Q: A leucine on one of the target's helices sits where helix 1 and helix 2 of a minibinder converge. The target is the excinuclease ABC C subunit domain protein from Cyanophyceae.

Target sequence: MASYPSFSVDQILSNPNAVNPWLLEAKPFTQKRELPSVAAIYFVLRADEILYSGSSINLRKRWNGSGHRISQLIVDRPLENEIQLTWLRCQGNQRLYLQNMEMALIRGLDPLLNKTFKRTKNK

Starting binder: DKAAEKLFELFEDARHGLRDKLEELGFSNEKIEKALIKYQPVVIKEYNLFEKKKKKIGGSGSEESLNKVLDKINKKLNKKVIKIIKEAQ

This is the structural model for those sequences.
């Protein structure tokens, strides 16, 4: 099992560019049912681009439930076979800061869809 | 620690509900992110309050008492979400 980088809340907030989404735990989108039931910050990757960054208290539930706009966009385009999901696990009190870390990573890594995601997309 | 896990579910439900409602109302991602910034301090405050009350109730304490704390917190979260939405409009 490969050793994955870990980050503190403070490291992410102060230097989000230190996070390389390509070096994290990963699954293809087509294997989203195999995602762990953990709190996490996650990334939607396509080839050499970061399409989206988000977070959830339960990664598996988020990607396999209803009402998940980026998941529906992937299916609608369709992009299923081109998408890799990667994530940073958040444990204990790190879960209090999921939103803060997500926002820092969006600002630092500038994912393509977080600035231009359509407001009215339905599932 | 079922009560703590429920608390994190309440935080997530409120955060996603806030985002979903602002998206439904047609707000830009930038405005939605500014609104979510207003939500975050409530999470920290309510978590600290929950942990304080959990310590006072004790280990074999009443599940009913912790559920009452969770219901109170959920009401505060919903009030805050409503306030943020009104202020954004």
């Amino acid at each position: 099992m490969a050793s994955y980088p870990s980050f503190s809340v403070d490291q992410i907030l102060s230097n989000p560019n230190a996070v390389n989404p390509w070096l994290l735990e990963a699954k293809p989108f087509t294997q989203k049912r195999e995602l762990p039931s953990v709190a996490a910050i996650y990334f939607v990757l396509r080839a050499d681009e970061i399409l989206y960054s988000g977070s959830s208290i339960n990664l598996r539930k988020r990607w396999n439930g209803s009402g998940h706009r980026i998941s529906q966009l992937i299916v609608d385009r369709p992009l299923e076979n081109e998408i890799q999901l990667t994530w940073l696990r958040c444990q204990g009190n790190q879960r209090l800061y999921l939103q803060n870390m997500e926002m820092a990573l969006i600002r630092g890594l500038d994912p393509l869809l977080n600035k231009t995601f359509k407001r009215t997309k339905n599932k | 620690d079922k009560a703590a896990e429920k608390l994190f579910e309440l935080f997530e439900d409120a955060r996603h509900g806030l985002r979903d409602k602002l998206e439904e109302l047609g707000f830009s991602n930038e405005k939605i992110e500014k609104a979510l910034i207003k939500y975050q301090p409530v999470v920290i405050k309510e978590y600290n309050l929950f942990e304080k009350k959990k310590k006072k109730i004790g280990g074999s304490g009443s599940e009913e008492s912790l559920n009452k704390v969770l219901d109170k917190i959920n009401k505060k979260l919903n009030k805050k979400v409503i306030k943020i939405i009104k202020e954004a409009q």

What surrounds that leucine?

A: It is L96, in a stretch of target helix that also presents R95, Y97, Q99 and E102. Binder helix 1 reaches across to the target's strand residues S55 and S56 and the loop residue I57. All structures and outcomes here are computed predictions, not laboratory measurements.

Q: Binder E12, in helix 1, lies against target S56 and I57, hydrogen bonding to S56 and the I57 backbone. What happens to binding with E12D?

A: Predicted binding improves greatly, making this the best design so far. D12 keeps the same contacts, while binder H16 gains contacts with target S55 and S56, and binder R19 pairs with target E102. The shorter side chain may let the helix settle closer.

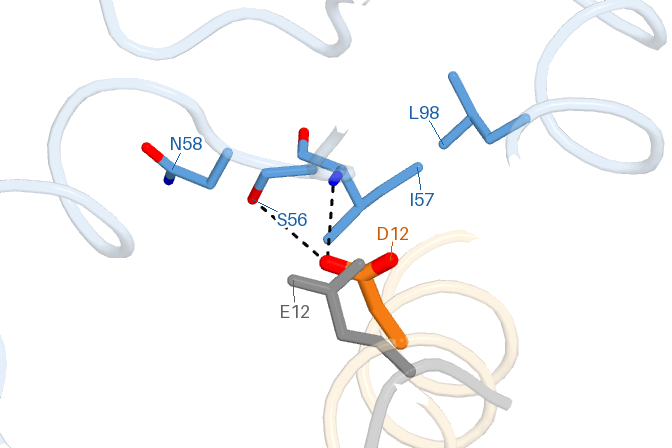
E12D beside target S56, I57, N58 and L98, with the old side chain gray, the new one orange and target residues blue. Here and below, any dashes link polar atoms that lie close in one sampled model; the discussion ignores those that don't recur across predictions.

Q: Binder R15, one turn along, hydrogen bonds to target S55, rests on Q99 and forms a salt bridge with E102. Is R15K a neutral change?

A: No, it is predicted to be detrimental, so R15 stays. Lysine makes the same contacts, which leaves the loss unexplained, though arginine's broad guanidinium group may bridge these partners better.

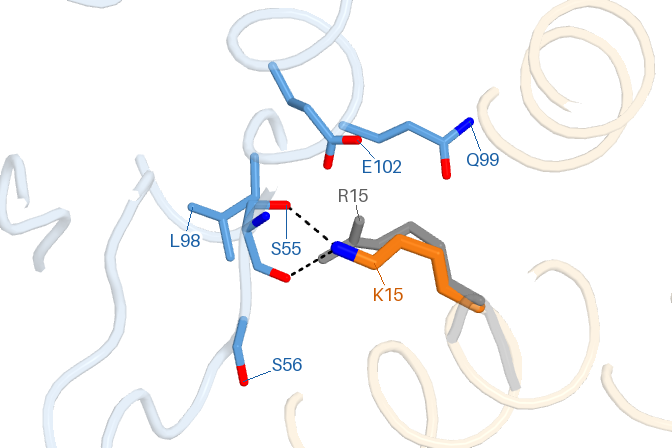
R15K beside target S55, S56, L98, Q99 and E102.

Q: Binder E5, early in helix 1, forms a salt bridge with target R95. Is binding better after E5M?

A: Not better; the prediction is about unchanged, and the edit is dropped. Methionine gives up the bridge and leans on target I57, possibly an even trade.

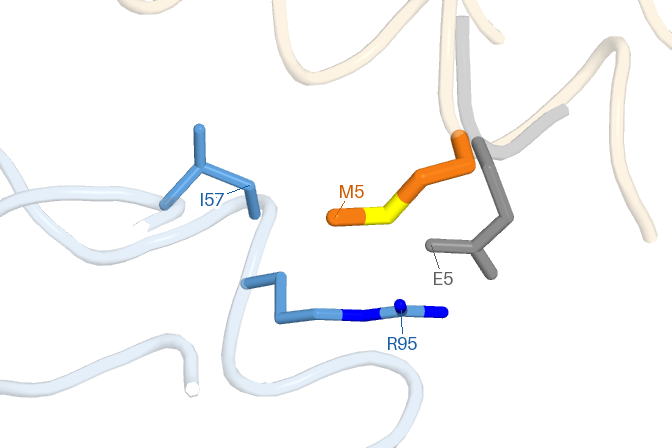
E5M beside target I57 and R95.

Q: Binder Y47, in helix 2, hydrogen bonds to target N93 and covers L96. Would Y47S outcompete the best design so far?

A: No, it is predicted to lose, so Y47 stays. Serine only grazes L96 and misses N93, and a new contact between binder N29 and target K115 doesn't compensate. Uncovering the leucine is the likely cost.

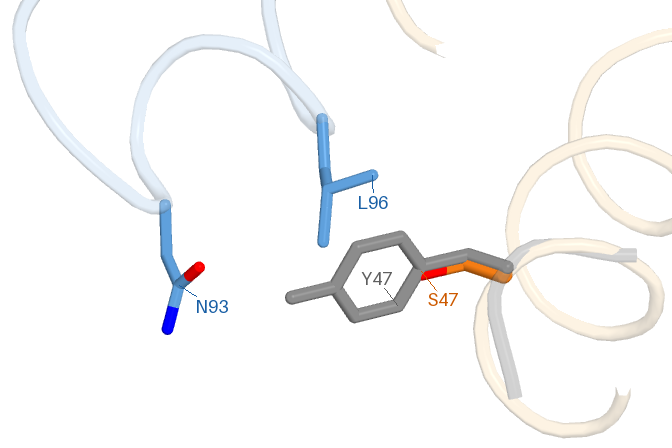
Y47S beside target N93 and L96.

Q: Binder F8, in helix 1, nestles among target I57, R95 and L96. A colleague thinks F8Y binds more poorly. Is that true?

A: No, predicted binding is comparable, and F8 is retained. Tyrosine keeps the packing and hydrogen bonds to target N93, while binder F11 reaches L96. The shared ring seems to matter more than these additions.

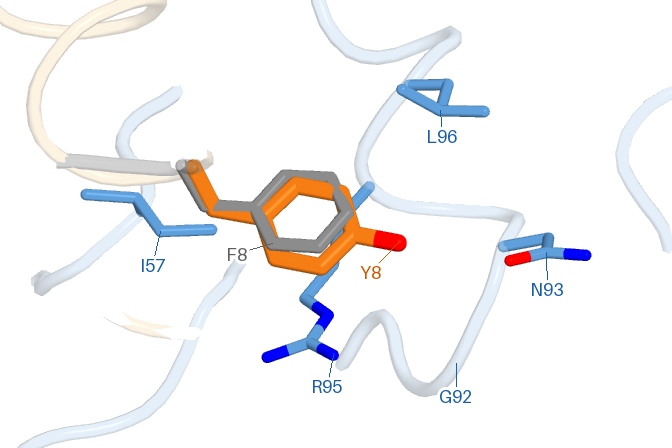
F8Y beside target I57, G92, N93, R95 and L96.

Q: Binder D12 hydrogen bonds to target S56 and the I57 backbone. What does D12N do to binding?

A: Predicted binding deteriorates sharply, so D12 stays. Asparagine keeps the packing and the backbone bond but loses the bond to S56. Since it is nearly the same size, the carboxylate, a stronger hydrogen bond acceptor, is probably what counts.

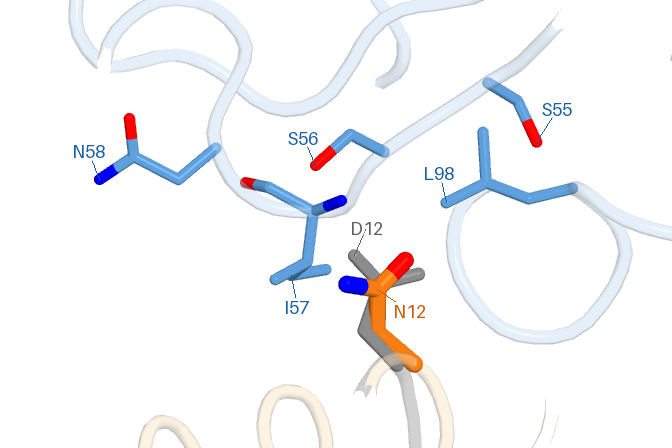
D12N beside target S55, S56, I57, N58 and L98.

Q: In helix 1, binder E5 pairs with target R95, and binder R19 with target E102. Is E5D/R19K neutral?

A: No, it is predicted to be beneficial, and both edits join E12D in the best design so far. Both salt bridges survive, and K19 adds a hydrogen bond to Y52 on a target strand. That bond may help, but neither edit can be credited alone.

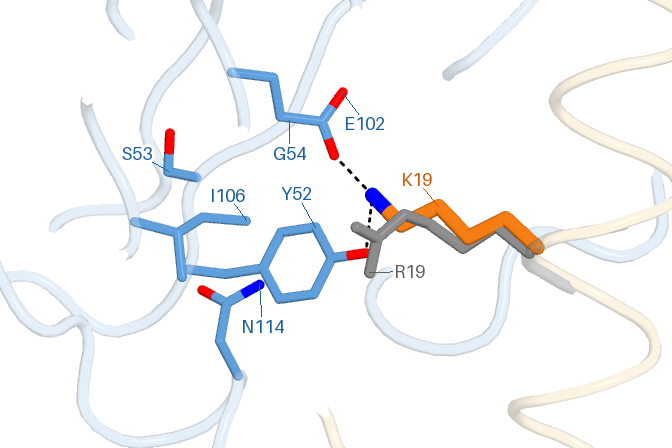
R19K, from the E5D/R19K variant, beside target Y52, S53, G54, E102, I106 and N114.

Q: Binder Y47 now simply rests on target L96. Is binding better after Y47H?

A: It is predicted to be about the same, so tyrosine remains. Histidine still lies on L96. Together with the serine result, this suggests that covering the leucine matters and a smaller ring suffices.

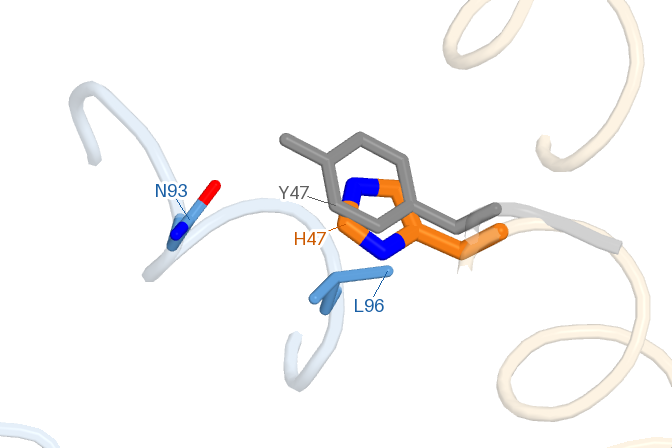
Y47H beside target N93 and L96.

Q: Binder D12 still sits against target S56 and I57, hydrogen bonding to both. Would D12S outcompete the best design so far?

A: No, it is predicted to lose by a wide margin and is discarded. Serine keeps its contacts with I57 but loses S56. With glutamate and asparagine also inferior, the site appears to want both negative charge and short reach.

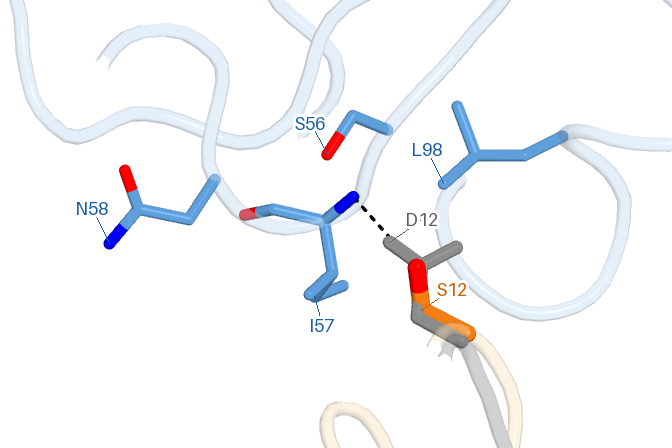
D12S beside target S56, I57, N58 and L98.

Q: The ring of binder F8 touches target I57, R95 and L96. Is it true that F8Q binds more poorly?

A: Yes, according to the prediction, so F8 stays. Glutamine retains only I57. A flexible, polar side chain probably cannot fill this greasy patch as phenylalanine and tyrosine do.

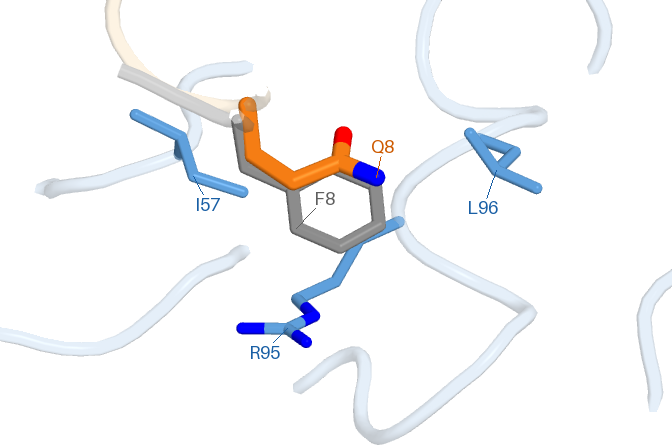
F8Q beside target I57, R95 and L96.

Q: Binder E23, late in helix 1, currently hydrogen bonds to target Y52. What happens with E23Y?

A: Predicted binding stays level, and the edit is left out. Tyrosine lies against target R69 instead. Meanwhile, target Q99 gains a hydrogen bond from binder R15 and loses one to the binder's L36 backbone. These exchanges may cancel.

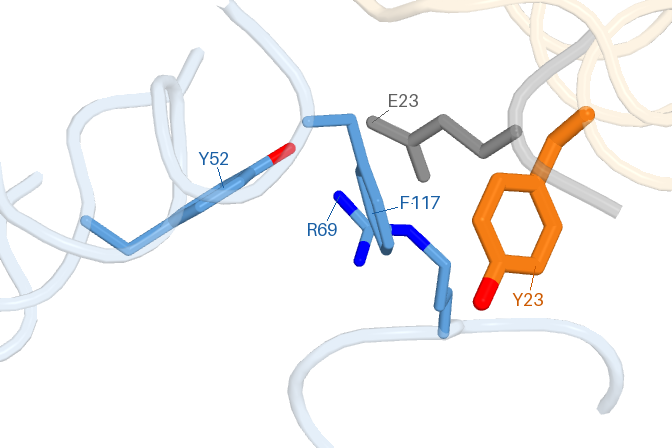
E23Y beside target Y52, R69 and F117.

Q: Binder L36, in helix 2, touches target Q99 and hydrogen bonds to it through its own backbone. Is L36M neutral?

A: Yes, it is predicted to be neutral, and L36 remains. The packing on Q99 goes, as does the contact between binder N29 and target N114. The backbone bond persists, which may be why the side chain swap matters little.

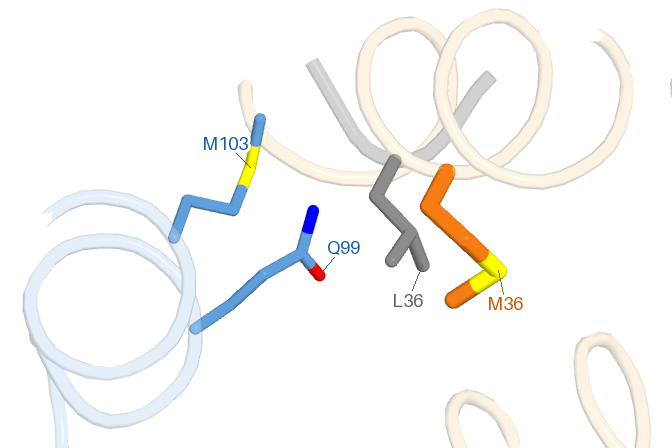
L36M beside target Q99 and M103.

Q: In helix 1, binder E9 brushes target I57, and binder D20 forms a salt bridge with target R62. Is binding better after E9R/D20N?

A: No, it is predicted to be worse, and neither edit is kept. R9 still only brushes I57, while N20 loses R62 and grazes target G67. Binder E23 gains a bridge to target R69, but binder D13 loses one to target K61, and binder N29 leaves target N114. Removing acids near a basic surface plausibly hurts, though the blame cannot be assigned to either edit.

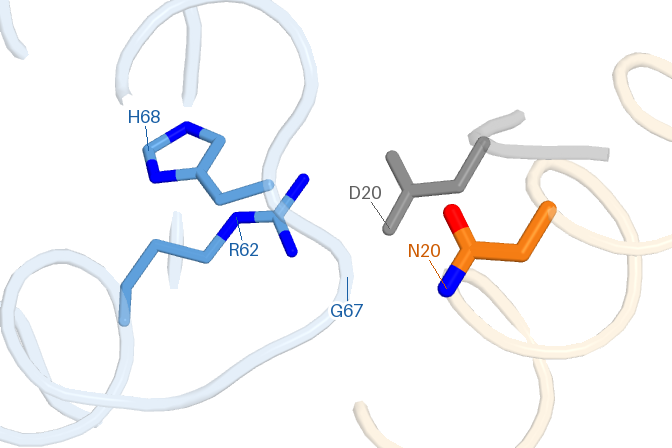
D20N, from the E9R/D20N variant, beside target R62, G67 and H68.

Q: Binder I44, in helix 2, makes only glancing contact with target L96 and Y97. Would I44F outcompete the best design so far?

A: Yes, it is predicted to win, and it is carried forward with the earlier gains. Phenylalanine settles against Y97. The larger ring probably spans a gap that isoleucine leaves open and offers the tyrosine an aromatic partner.

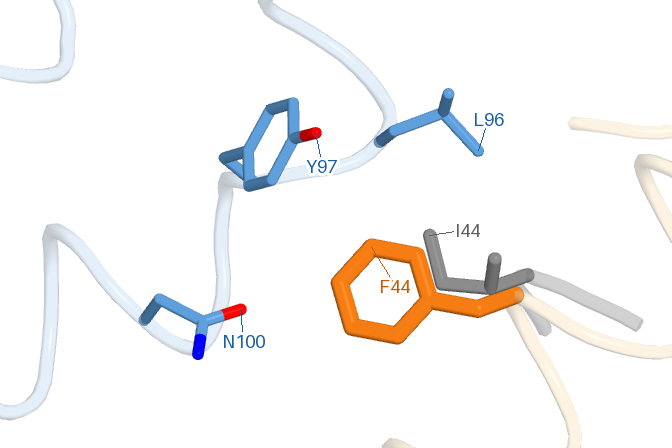
I44F beside target L96, Y97 and N100.

Q: Binder H16, in helix 1, hydrogen bonds to the backbone of target S55 and touches S56 and R62. My colleague expects H16Y to bind more poorly. Is that so?

A: Yes, the prediction agrees, so H16 stays. Tyrosine keeps the backbone bond and R62 but shifts its packing from S56 to S55. Farther off, binder E33 loses target M103 and its salt bridge with R107. The bulkier ring may nudge the binder out of position.

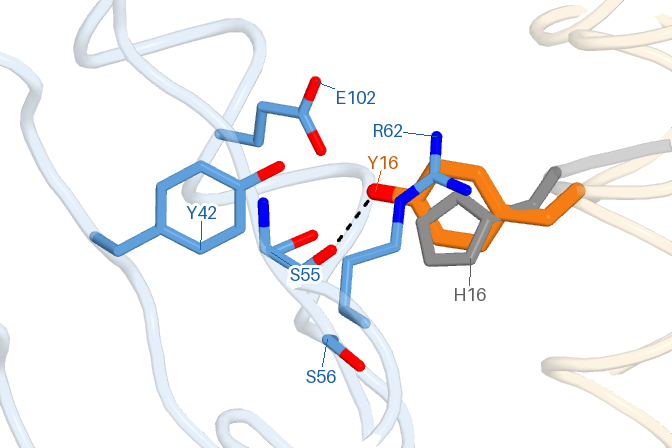
H16Y beside target Y42, S55, S56, R62 and E102.

Q: Binder N29, at the start of helix 2, touches N114 in a target loop. What happens with N29D?

A: Predicted binding holds steady, and N29 is retained. Aspartate moves to target K115 without forming a salt bridge, and binder Q40 loses its packing on target N100. This edge of the interface seems tolerant.

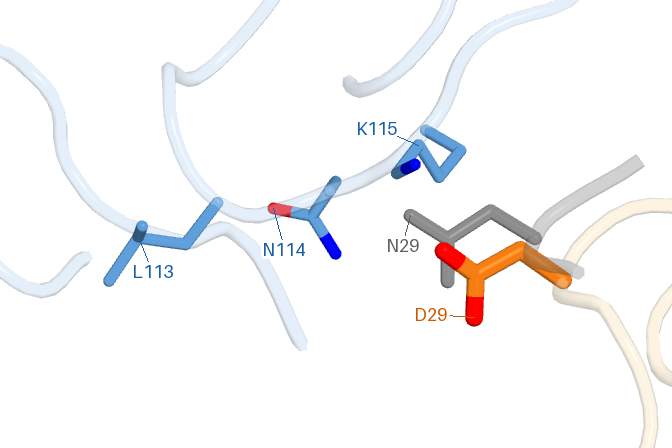
N29D beside target L113, N114 and K115.

Q: Binder D20 pairs with target R62. Is D20Y a neutral change?

A: No, it is predicted to be detrimental, so D20 stays. Tyrosine abandons R62 to lie on target R69, and binder Q40 gains a hydrogen bond to target Q99. Both variants lacking D20 fare worse, which suggests its salt bridge is worth keeping.

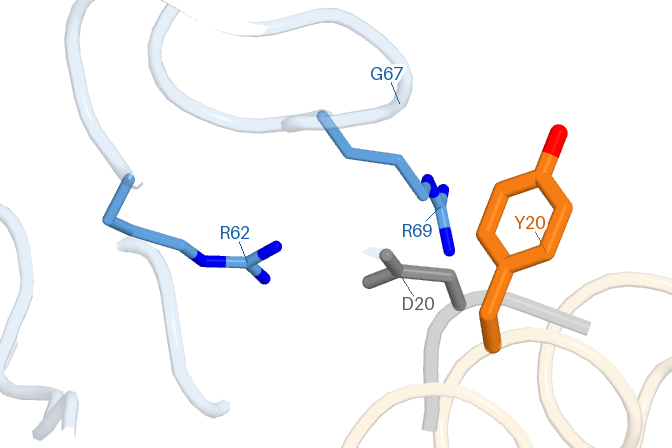
D20Y beside target R62, G67 and R69.

Q: Which design is best overall?

A: The one carrying E5D/E12D/R19K/I44F. It is predicted to bind far better than the starting binder, with a confidently modelled interface.

Final binder: DKAADKLFELFDDARHGLKDKLEELGFSNEKIEKALIKYQPVVFKEYNLFEKKKKKIGGSGSEESLNKVLDKINKKLNKKVIKIIKEAQ

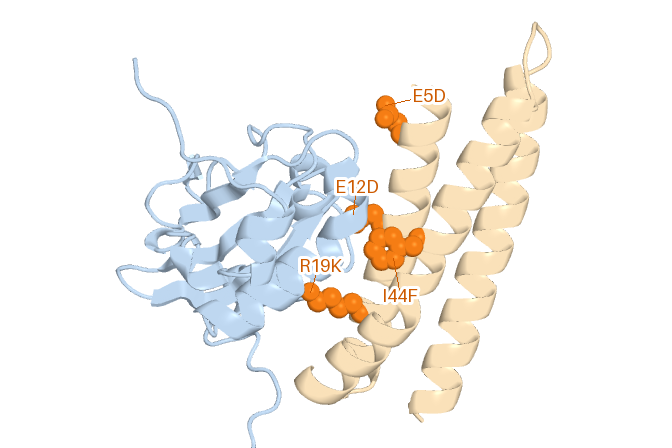
The final complex, with the target pale blue, the binder pale orange and side chains that differ from the start shown as orange spheres.

Q: What does this target want from a binder?

A: The predictions favor a polar grip on the target's S55, S56 and I57, above all from a short acid at binder position 12. Arginine at 15 and histidine at 16 complete that grip, and aspartate at 20 meets target R62. D5 and K19 are favored as a pair, facing target R95 and E102.

They also favor rings around the target's L96 and Y97: phenylalanine or tyrosine at binder position 8, phenylalanine at 44, and tyrosine or histidine at 47. Binder positions 23, 29 and 36 look more forgiving, each on the evidence of a single edit.

The changes to avoid are lengthening or neutralizing binder D12, putting lysine at 15 or tyrosine at 16, removing the acid at 20, and trading the rings at 8 and 47 for smaller, nonaromatic polar side chains.